# Side-chain changes in a nanobody against a Halomonas DUF1232 protein

The target is a DUF1232 domain-containing protein from Halomonas.

Target sequence: MINFHYQAYAKHFSNRAFWKKVKSLPGTFRDLIYYAKLLWYVMQEPGVPVAMKAAAVGALGYLISPVDMVPDVLPGGLVDDLAVVMSVLKMLDAYITPDMRRRARE

Starting nanobody, numbered sequentially along the chain: EVQLVESGGGLVQPGRSLTLSCAASGFTIDFYRMGWYRQAPGKQRELVAAISALSTDYADSVKGRFTISRDNAKNSIYLQMNSLRPEDTALYYCARISQNIYRPYLVWGQGTQVTVSS

Predicted complex (target, then binder):
Amino acid sequence: MINFHYQAYAKHFSNRAFWKKVKSLPGTFRDLIYYAKLLWYVMQEPGVPVAMKAAAVGALGYLISPVDMVPDVLPGGLVDDLAVVMSVLKMLDAYITPDMRRRARE
Amino acid sequence: EVQLVESGGGLVQPGRSLTLSCAASGFTIDFYRMGWYRQAPGKQRELVAAISALSTDYADSVKGRFTISRDNAKNSIYLQMNSLRPEDTALYYCARISQNIYRPYLVWGQGTQVTVSS
Repeated sequence: MINFHYQAYAKHFSNRAFWKKVKSLPGTFRDLIYYAKLLWYVMQEPGVPVAMKAAAVGALGYLISPVDMVPDVLPGGLVDDLAVVMSVLKMLDAYITPDMRRRARE
Repeated sequence: EVQLVESGGGLVQPGRSLTLSCAASGFTIDFYRMGWYRQAPGKQRELVAAISALSTDYADSVKGRFTISRDNAKNSIYLQMNSLRPEDTALYYCARISQNIYRPYLVWGQGTQVTVSS
């Protein structure tokens, strides 16, 4: 399990920054792109608890944070961006719909 | 501690098959891109096959002959190598392949030797 403090990175998130970054990524990140977009769609749902939305914002903020903004003291070095996104998606699994999955593939 | 342990290598004749296994510990493979790399003497380590929840990728030289698979319940990945050729001779490494935008990295196993010769 990834030990991760989502709140530290929430300040780096905005819808504009997220979509700008995602659209700039090469195809080698296709899994990351898909799951990041899925998380973005899921967190928009009105029924998602505020605490879970905050975790999603933190995870997406971490994903788009440049390397010079990531603390050097993280145990074991870098935390994998895909693993961070997936850990939050696991908490939100009950809120994911087929339509969201379709949109994330587009 | 994150560990990857390869097994299943050996000496085989051309045209034969081998199955490589990689057991992961210290993390669950479900959330990660995993792969097999190989390194022949005097050459750089090259990607052979990779697998994630959405996709598989293969080097052109192994397409149609090799198949990567995973078993999340056993926390393991496999490489089925068919129609082996002498040029497939290499040390084969299991890897966890970073999906980190700014700082790519890999976690490696110790490797298992595959030797294809008469």

All complexes described here are computer models, and the binding outcomes drawn from them are predictions rather than measurements.

## The three CDRs across the target surface

Variant 1 combines F31->I in CDR1 with I101->L in CDR3, and predicted affinity is about the same. Binder I31 keeps the contact with target M86 and trades target K90 for A83. Binder L101 still lies against target K21, L25, L32 and L63, adds F29, and retains its backbone hydrogen bond to target D81. Both positions stay hydrophobic, which may explain the even result. The starting design remains the incumbent, the best design so far and the parent of the next variant.

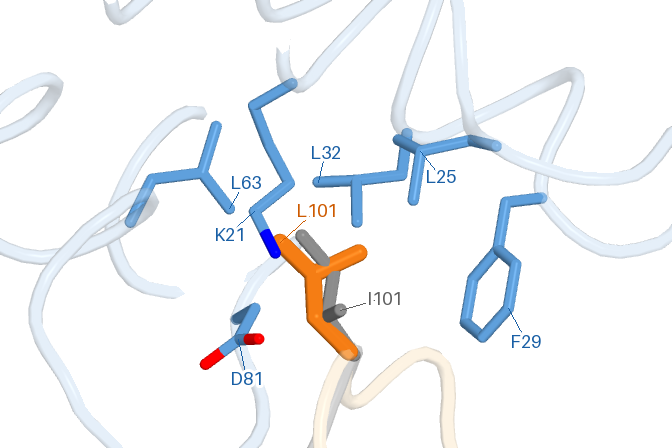
I101->L, with the old side chain in gray, the new one in orange, and target K21, L25, F29, L32, L63 and D81 in blue. Only one of the repeated predictions is pictured each time, with dashes for its possible hydrogen bonds; the discussion ignores those that don't recur across predictions.

Variant 2 carries S52->Y in CDR2 with Q99->T, N100->I and Y105->F in CDR3, and computed binding goes down. In the incumbent, binder S52 hydrogen-bonds to target D31, and binder N100 to target D81 and the V79 backbone. Isoleucine cannot form such side-chain bonds, but the variant has no reliable model and no single change can be blamed.

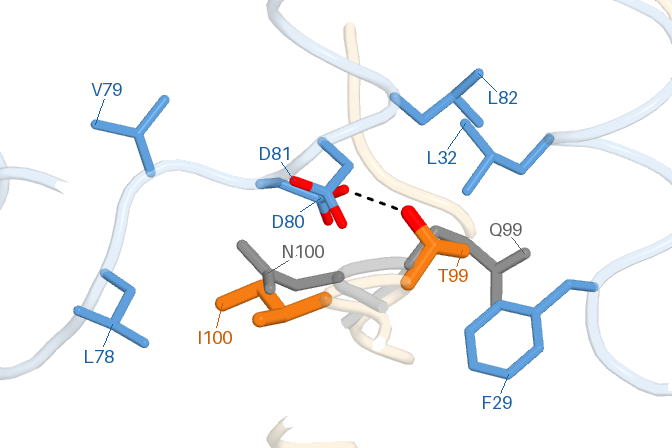
Q99->T and N100->I beside target F29, L32 and L78 through L82.

With L54->Y and S55->G in CDR2 and S98->A and Y102->F in CDR3, variant 3 has lower predicted affinity. It removes the hydroxyls through which binder S55 and Y102 bond to target R30 and K21, respectively, and enlarges the residue resting on target D31, Y34 and Y35. The new contacts are uncertain, leaving the cause open.

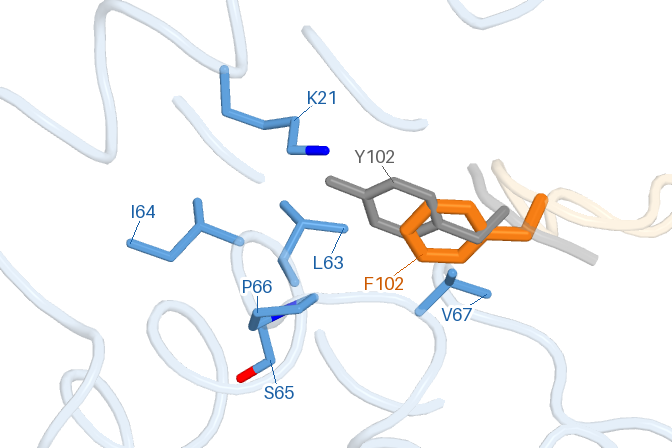
Y102->F near target K21, S65, P66 and V67.

Variant 4 makes the single CDR2 change D57->G, and predicted affinity falls. Binder D57 forms a salt bridge with target R30, which glycine cannot replace. Although the variant is not placed reliably, the missing charge pair is a likely cause, perhaps along with added backbone flexibility.

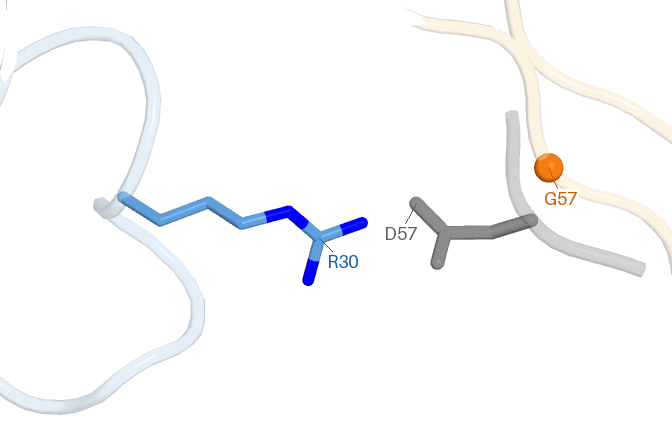
D57->G opposite target R30.

For variant 5, L54->W alone, computed binding goes down. The binder's leucine sits against target D31, Y34 and Y35. An indole ring may be too bulky for this helical surface, though there is no dependable structure to show a clash.

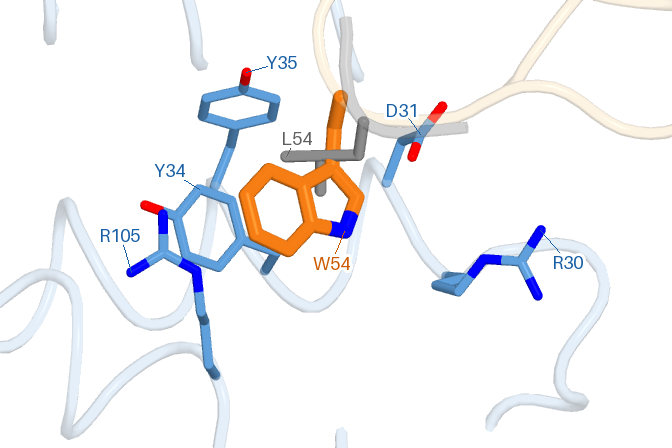
L54->W beside target R30, D31, Y34 and Y35.

Variant 6 introduces Q99->N, and predicted affinity is lower. Binder Q99 rests on target L82 while its backbone hydrogen-bonds to target D80, D81 and L82. Asparagine keeps the amide but is one methylene shorter, so reach or backbone preference probably matters, although its position cannot be resolved.

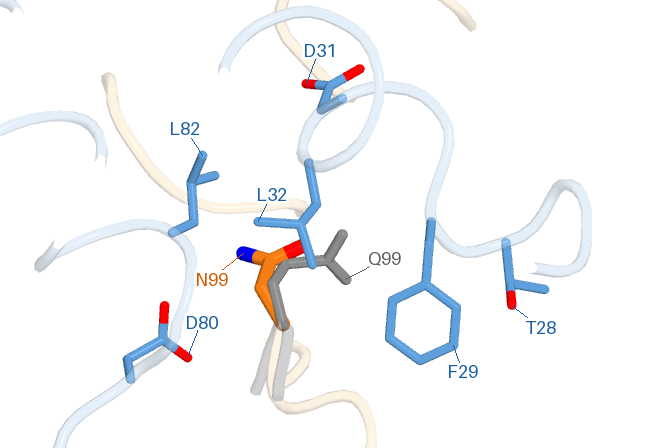
Q99->N among target T28, F29, L32, D80 and L82.

## Contacts around target D31, V67, D80 and M86

Variant 7 pairs F31->I with S55->G, and predicted affinity rises. Binder I31 contacts target A83 and M86, where phenylalanine touches M86 and K90, and binder G55 gives up the hydrogen bond to target R30. Elsewhere, binder R33 no longer lies close to the like-charged target R30. Binder R103 gains a contact with target D72 and bonds to the target backbone at V67 and V70, while binder Y102 leaves target S65 and P66. These indirect shifts may account for the gain, but neither change is isolated. Both are carried forward in the new incumbent.

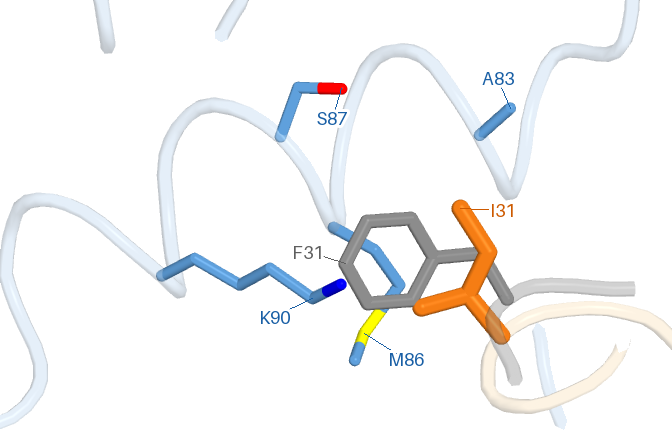
F31->I next to target A83, M86, S87 and K90.

In variant 8, S98->A and Q99->R, computed binding goes down sharply. Binder S98 only grazes target D80, whereas binder Q99 pairs with the target backbone at D81 and L82. A longer, charged side chain might disturb that pairing, but the model is too uncertain to confirm this or to separate the changes.

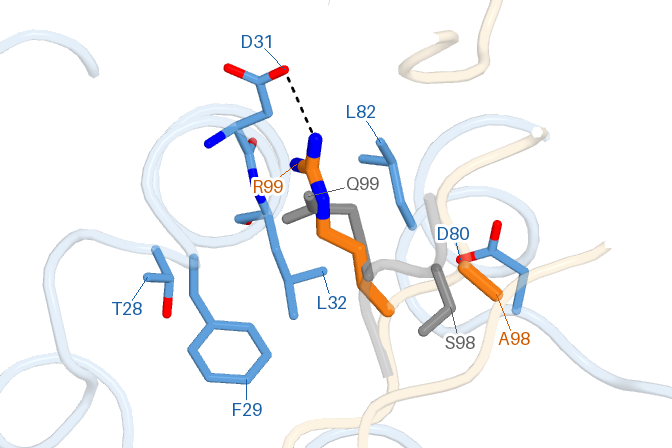
Q99->R and S98->A near target F29, D31, L32, D80 and L82.

Variant 9 combines S52->D and A53->I in CDR2 with Y102->H and L106->V in CDR3, and predicted affinity falls. Aspartate puts a negative charge where binder S52 bonds to target D31, which could be repulsive, and histidine replaces the tyrosine bonded to target K21. Binder A53 and L106 have little or no target contact beforehand. No trustworthy arrangement emerges to distinguish these effects.

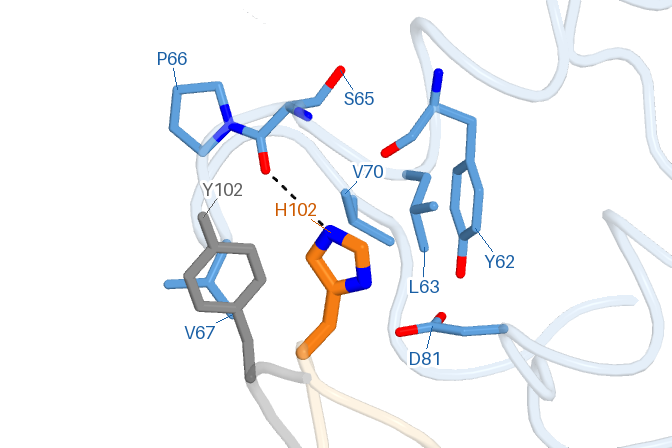
Y102->H beside target Y62, S65, V67 and D81.

Variant 10 makes I31->F, A53->M, L54->W and, in CDR3, R103->W, and predicted affinity is far lower. It removes the arginine that forms a salt bridge with target D72 and bonds to the target backbone at V67 and V70. It also repeats L54->W, which is unfavorable alone. Lost polar contacts and crowding may both contribute, though the complex is poorly defined.

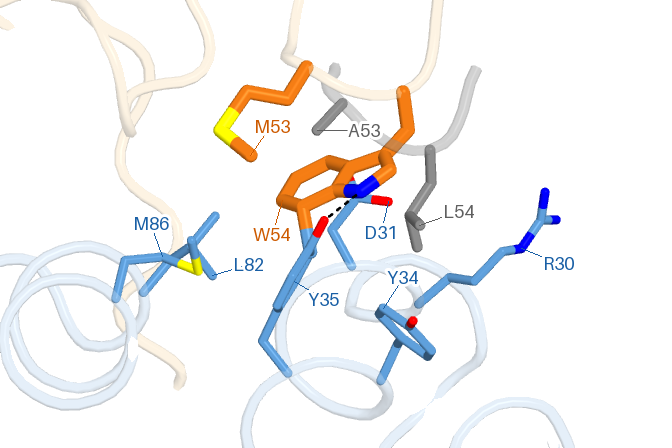
L54->W and A53->M near target D31, Y34, Y35, L82 and M86.

With N100->M and Y105->M in variant 11, computed binding goes down. In the incumbent, binder N100 bonds to the target backbone at V79, and binder Y105 at L78 and V79. Methionine side chains cannot donate these hydrogen bonds, a plausible explanation in the absence of a reliable structure.

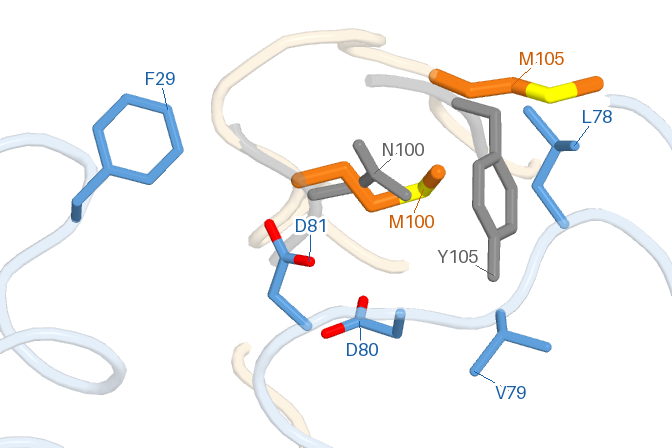
N100->M and Y105->M along target L78, V79, D80 and D81.

## CDR3 at target D81 and the flanking CDR contacts

Variant 12 brings together T28->E in CDR1, S52->V, I101->T and Y102->K, and predicted affinity is higher. Binder E28 forms a salt bridge with target K90, where threonine has no lasting contact. Binder V52 rests against target D31 in place of serine's hydrogen bond, and binder R33 gains a salt bridge to that aspartate.

In CDR3, binder T101 gives up isoleucine's contacts with target L32 and L63, touches L25 and F29, and adds hydrogen bonds to target K21 and D81. Binder K102 loses tyrosine's bond to target K21 but forms a salt bridge with target D81 and bonds to the target Y62 backbone. Better charge matching is a reasonable reading, although the contributions are not separable. This variant becomes the incumbent, with all four changes.

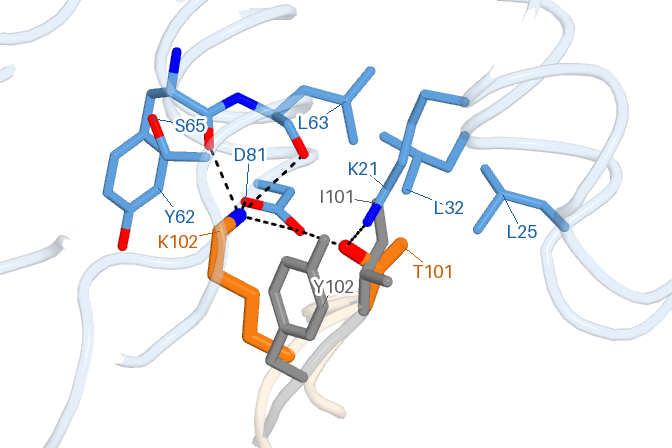
I101->T and Y102->K among target K21, L25, Y62, S65 and D81.

Variant 13 applies V52->S and K102->H, and predicted affinity falls. Binder S52 regains its hydrogen bond to target D31. Binder H102 contacts target Y62, L63, V67 and V70, but offers target D81 a hydrogen bond in place of the salt bridge. Because histidine is mostly neutral, the lost charge may be responsible, though the change at 52 could also contribute.

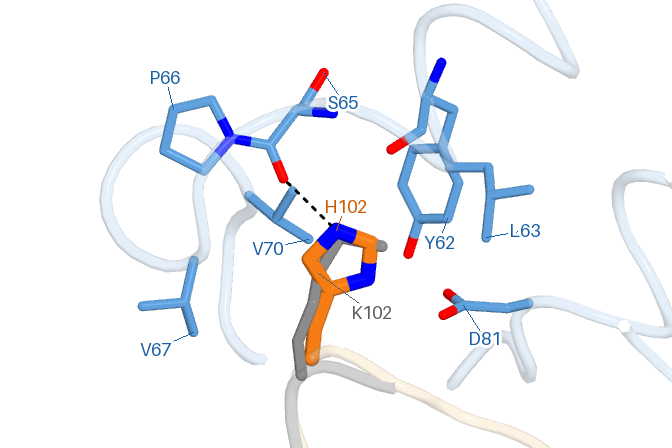
K102->H beside target Y62, L63, V67, V70 and D81.

In variant 14, Y105->H alone, computed binding goes up. Binder Y105 by now touches only target G76, and histidine makes no persistent contact, so local interactions do not explain the gain. The effect may be indirect: binder Q99 gains bonds to the target backbone at T28 and L32, and binder N100 settles against target D80. Some contacts also disappear, including the bonds from binder S98 to target D80 and from binder T101 to target K21. H105 is kept in the new incumbent.

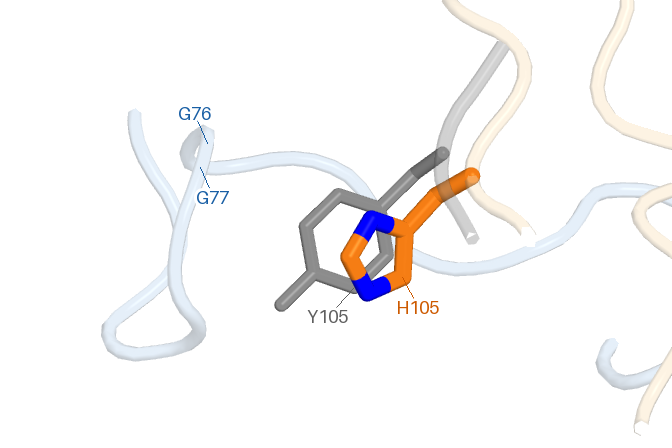
Y105->H near target G76 and G77.

## The acidic sites at target D80 and D31

Variant 15 changes N100->L, and predicted affinity falls steeply. Leucine contacts target L78 and D80 and makes a backbone hydrogen bond to the latter, but asparagine's bond to the target V79 backbone is gone. Neighboring binder Q99 also loses its backbone pairing with target L82. A branched hydrocarbon appears poorly suited to this acidic stretch.

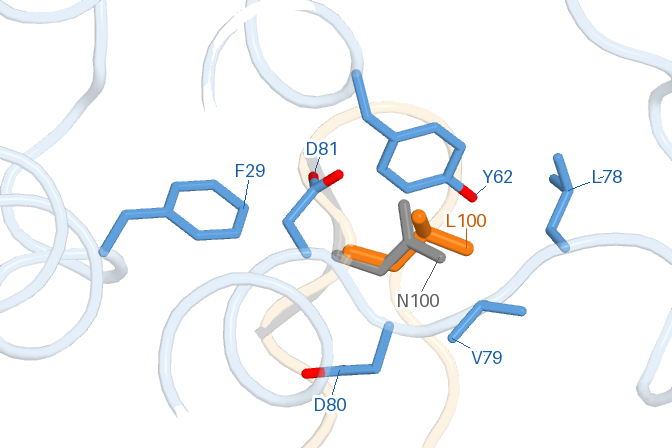
N100->L beside target L78, V79, D80 and D81.

Variant 16 makes R33->K in CDR1, and predicted affinity rises. Both side chains form a salt bridge with target D31, but the incumbent's arginine also lies near the positive target R30, which lysine avoids. A like-charge approach between binder D57 and target D31 disappears as well. Reduced repulsion probably outweighs the loss of the backbone bond between binder Q99 and target L82. The variant takes over as incumbent.

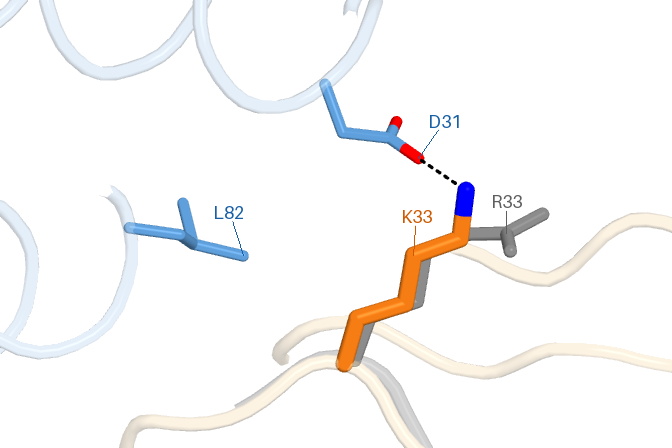
R33->K with target D31 and L82.

For variant 17, N100->Y, computed binding goes down. The incumbent's asparagine now touches only target D80, whereas tyrosine spreads over target Y62, L78, D80 and D81. The contacts alone do not explain the decline. Together with the leucine result, it suggests that a small polar residue suits the space beside these aspartates.

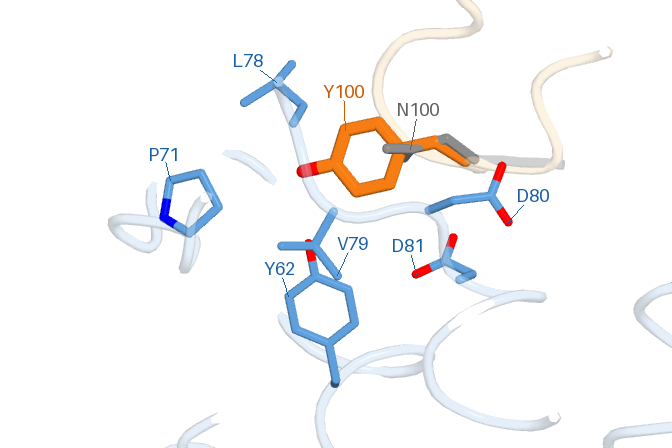
N100->Y among target Y62, L78, D80 and D81.

Variant 18 combines Q99->H with T101->I, and predicted affinity is much lower. Binder H99 still touches target L32 and L82 but lacks glutamine's bonds to the target backbone at T28 and L32. Binder I101 keeps the backbone bond to target D81 but has no hydroxyl to bond with it. Losing these side-chain bonds probably matters, although the share of each change is unknown. The incumbent stands.

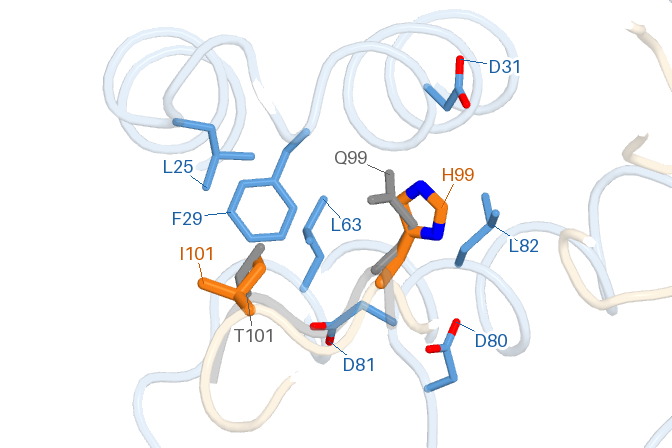
Q99->H and T101->I near target L25, F29, D31, D81 and L82.

## The complete interface

The best design overall is variant 16, which carries T28->E, F31->I, R33->K, S52->V, S55->G, I101->T, Y102->K and Y105->H. Its predicted affinity is far higher than that of the starting nanobody, and its interface is modeled with confidence.

Final sequence: EVQLVESGGGLVQPGRSLTLSCAASGFEIDIYKMGWYRQAPGKQRELVAAIVALGTDYADSVKGRFTISRDNAKNSIYLQMNSLRPEDTALYYCARISQNTKRPHLVWGQGTQVTVSS

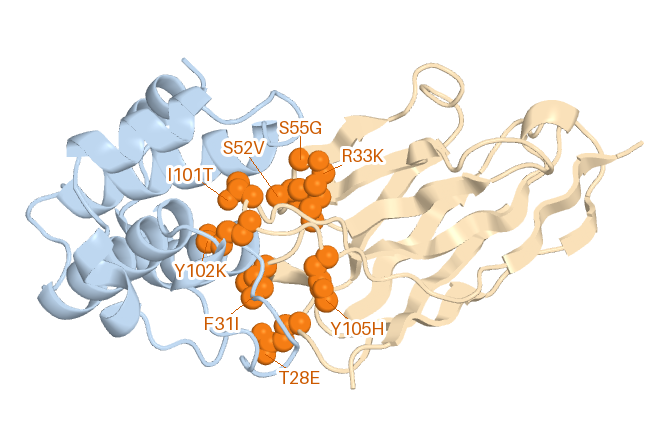
The whole final complex, with the target in pale blue, the binder in pale orange, and side chains that differ from the start as orange spheres.

The predictions favor an interface centered on binder positions 99 to 102, which meet target D80 to L82 and the surrounding hydrophobic residues. Glutamine at 99 reaches the target backbone at T28 and L32, and a compact, polar asparagine suits 100. Threonine at 101 touches target L25 and F29 while bonding to D81, and lysine at 102 pairs with the same aspartate. The evidence for these last two comes only from combined changes.

Around this center, the models favor matched charges: binder E28 and D30 against target K90, binder K33 against target D31, and binder D57 against target R30. Modest aliphatic side chains supply further packing, with binder I31 on target I2, A83 and M86, and binder V52 on target D31 and Y35. At binder position 105, histidine is preferred to tyrosine despite having no steady contact.

On the binder, the predictions argue against replacing Q99, putting larger hydrophobic or aromatic residues at 100, placing tryptophan at 54, removing the acid at 57, or letting the positive charge at 33 approach target R30.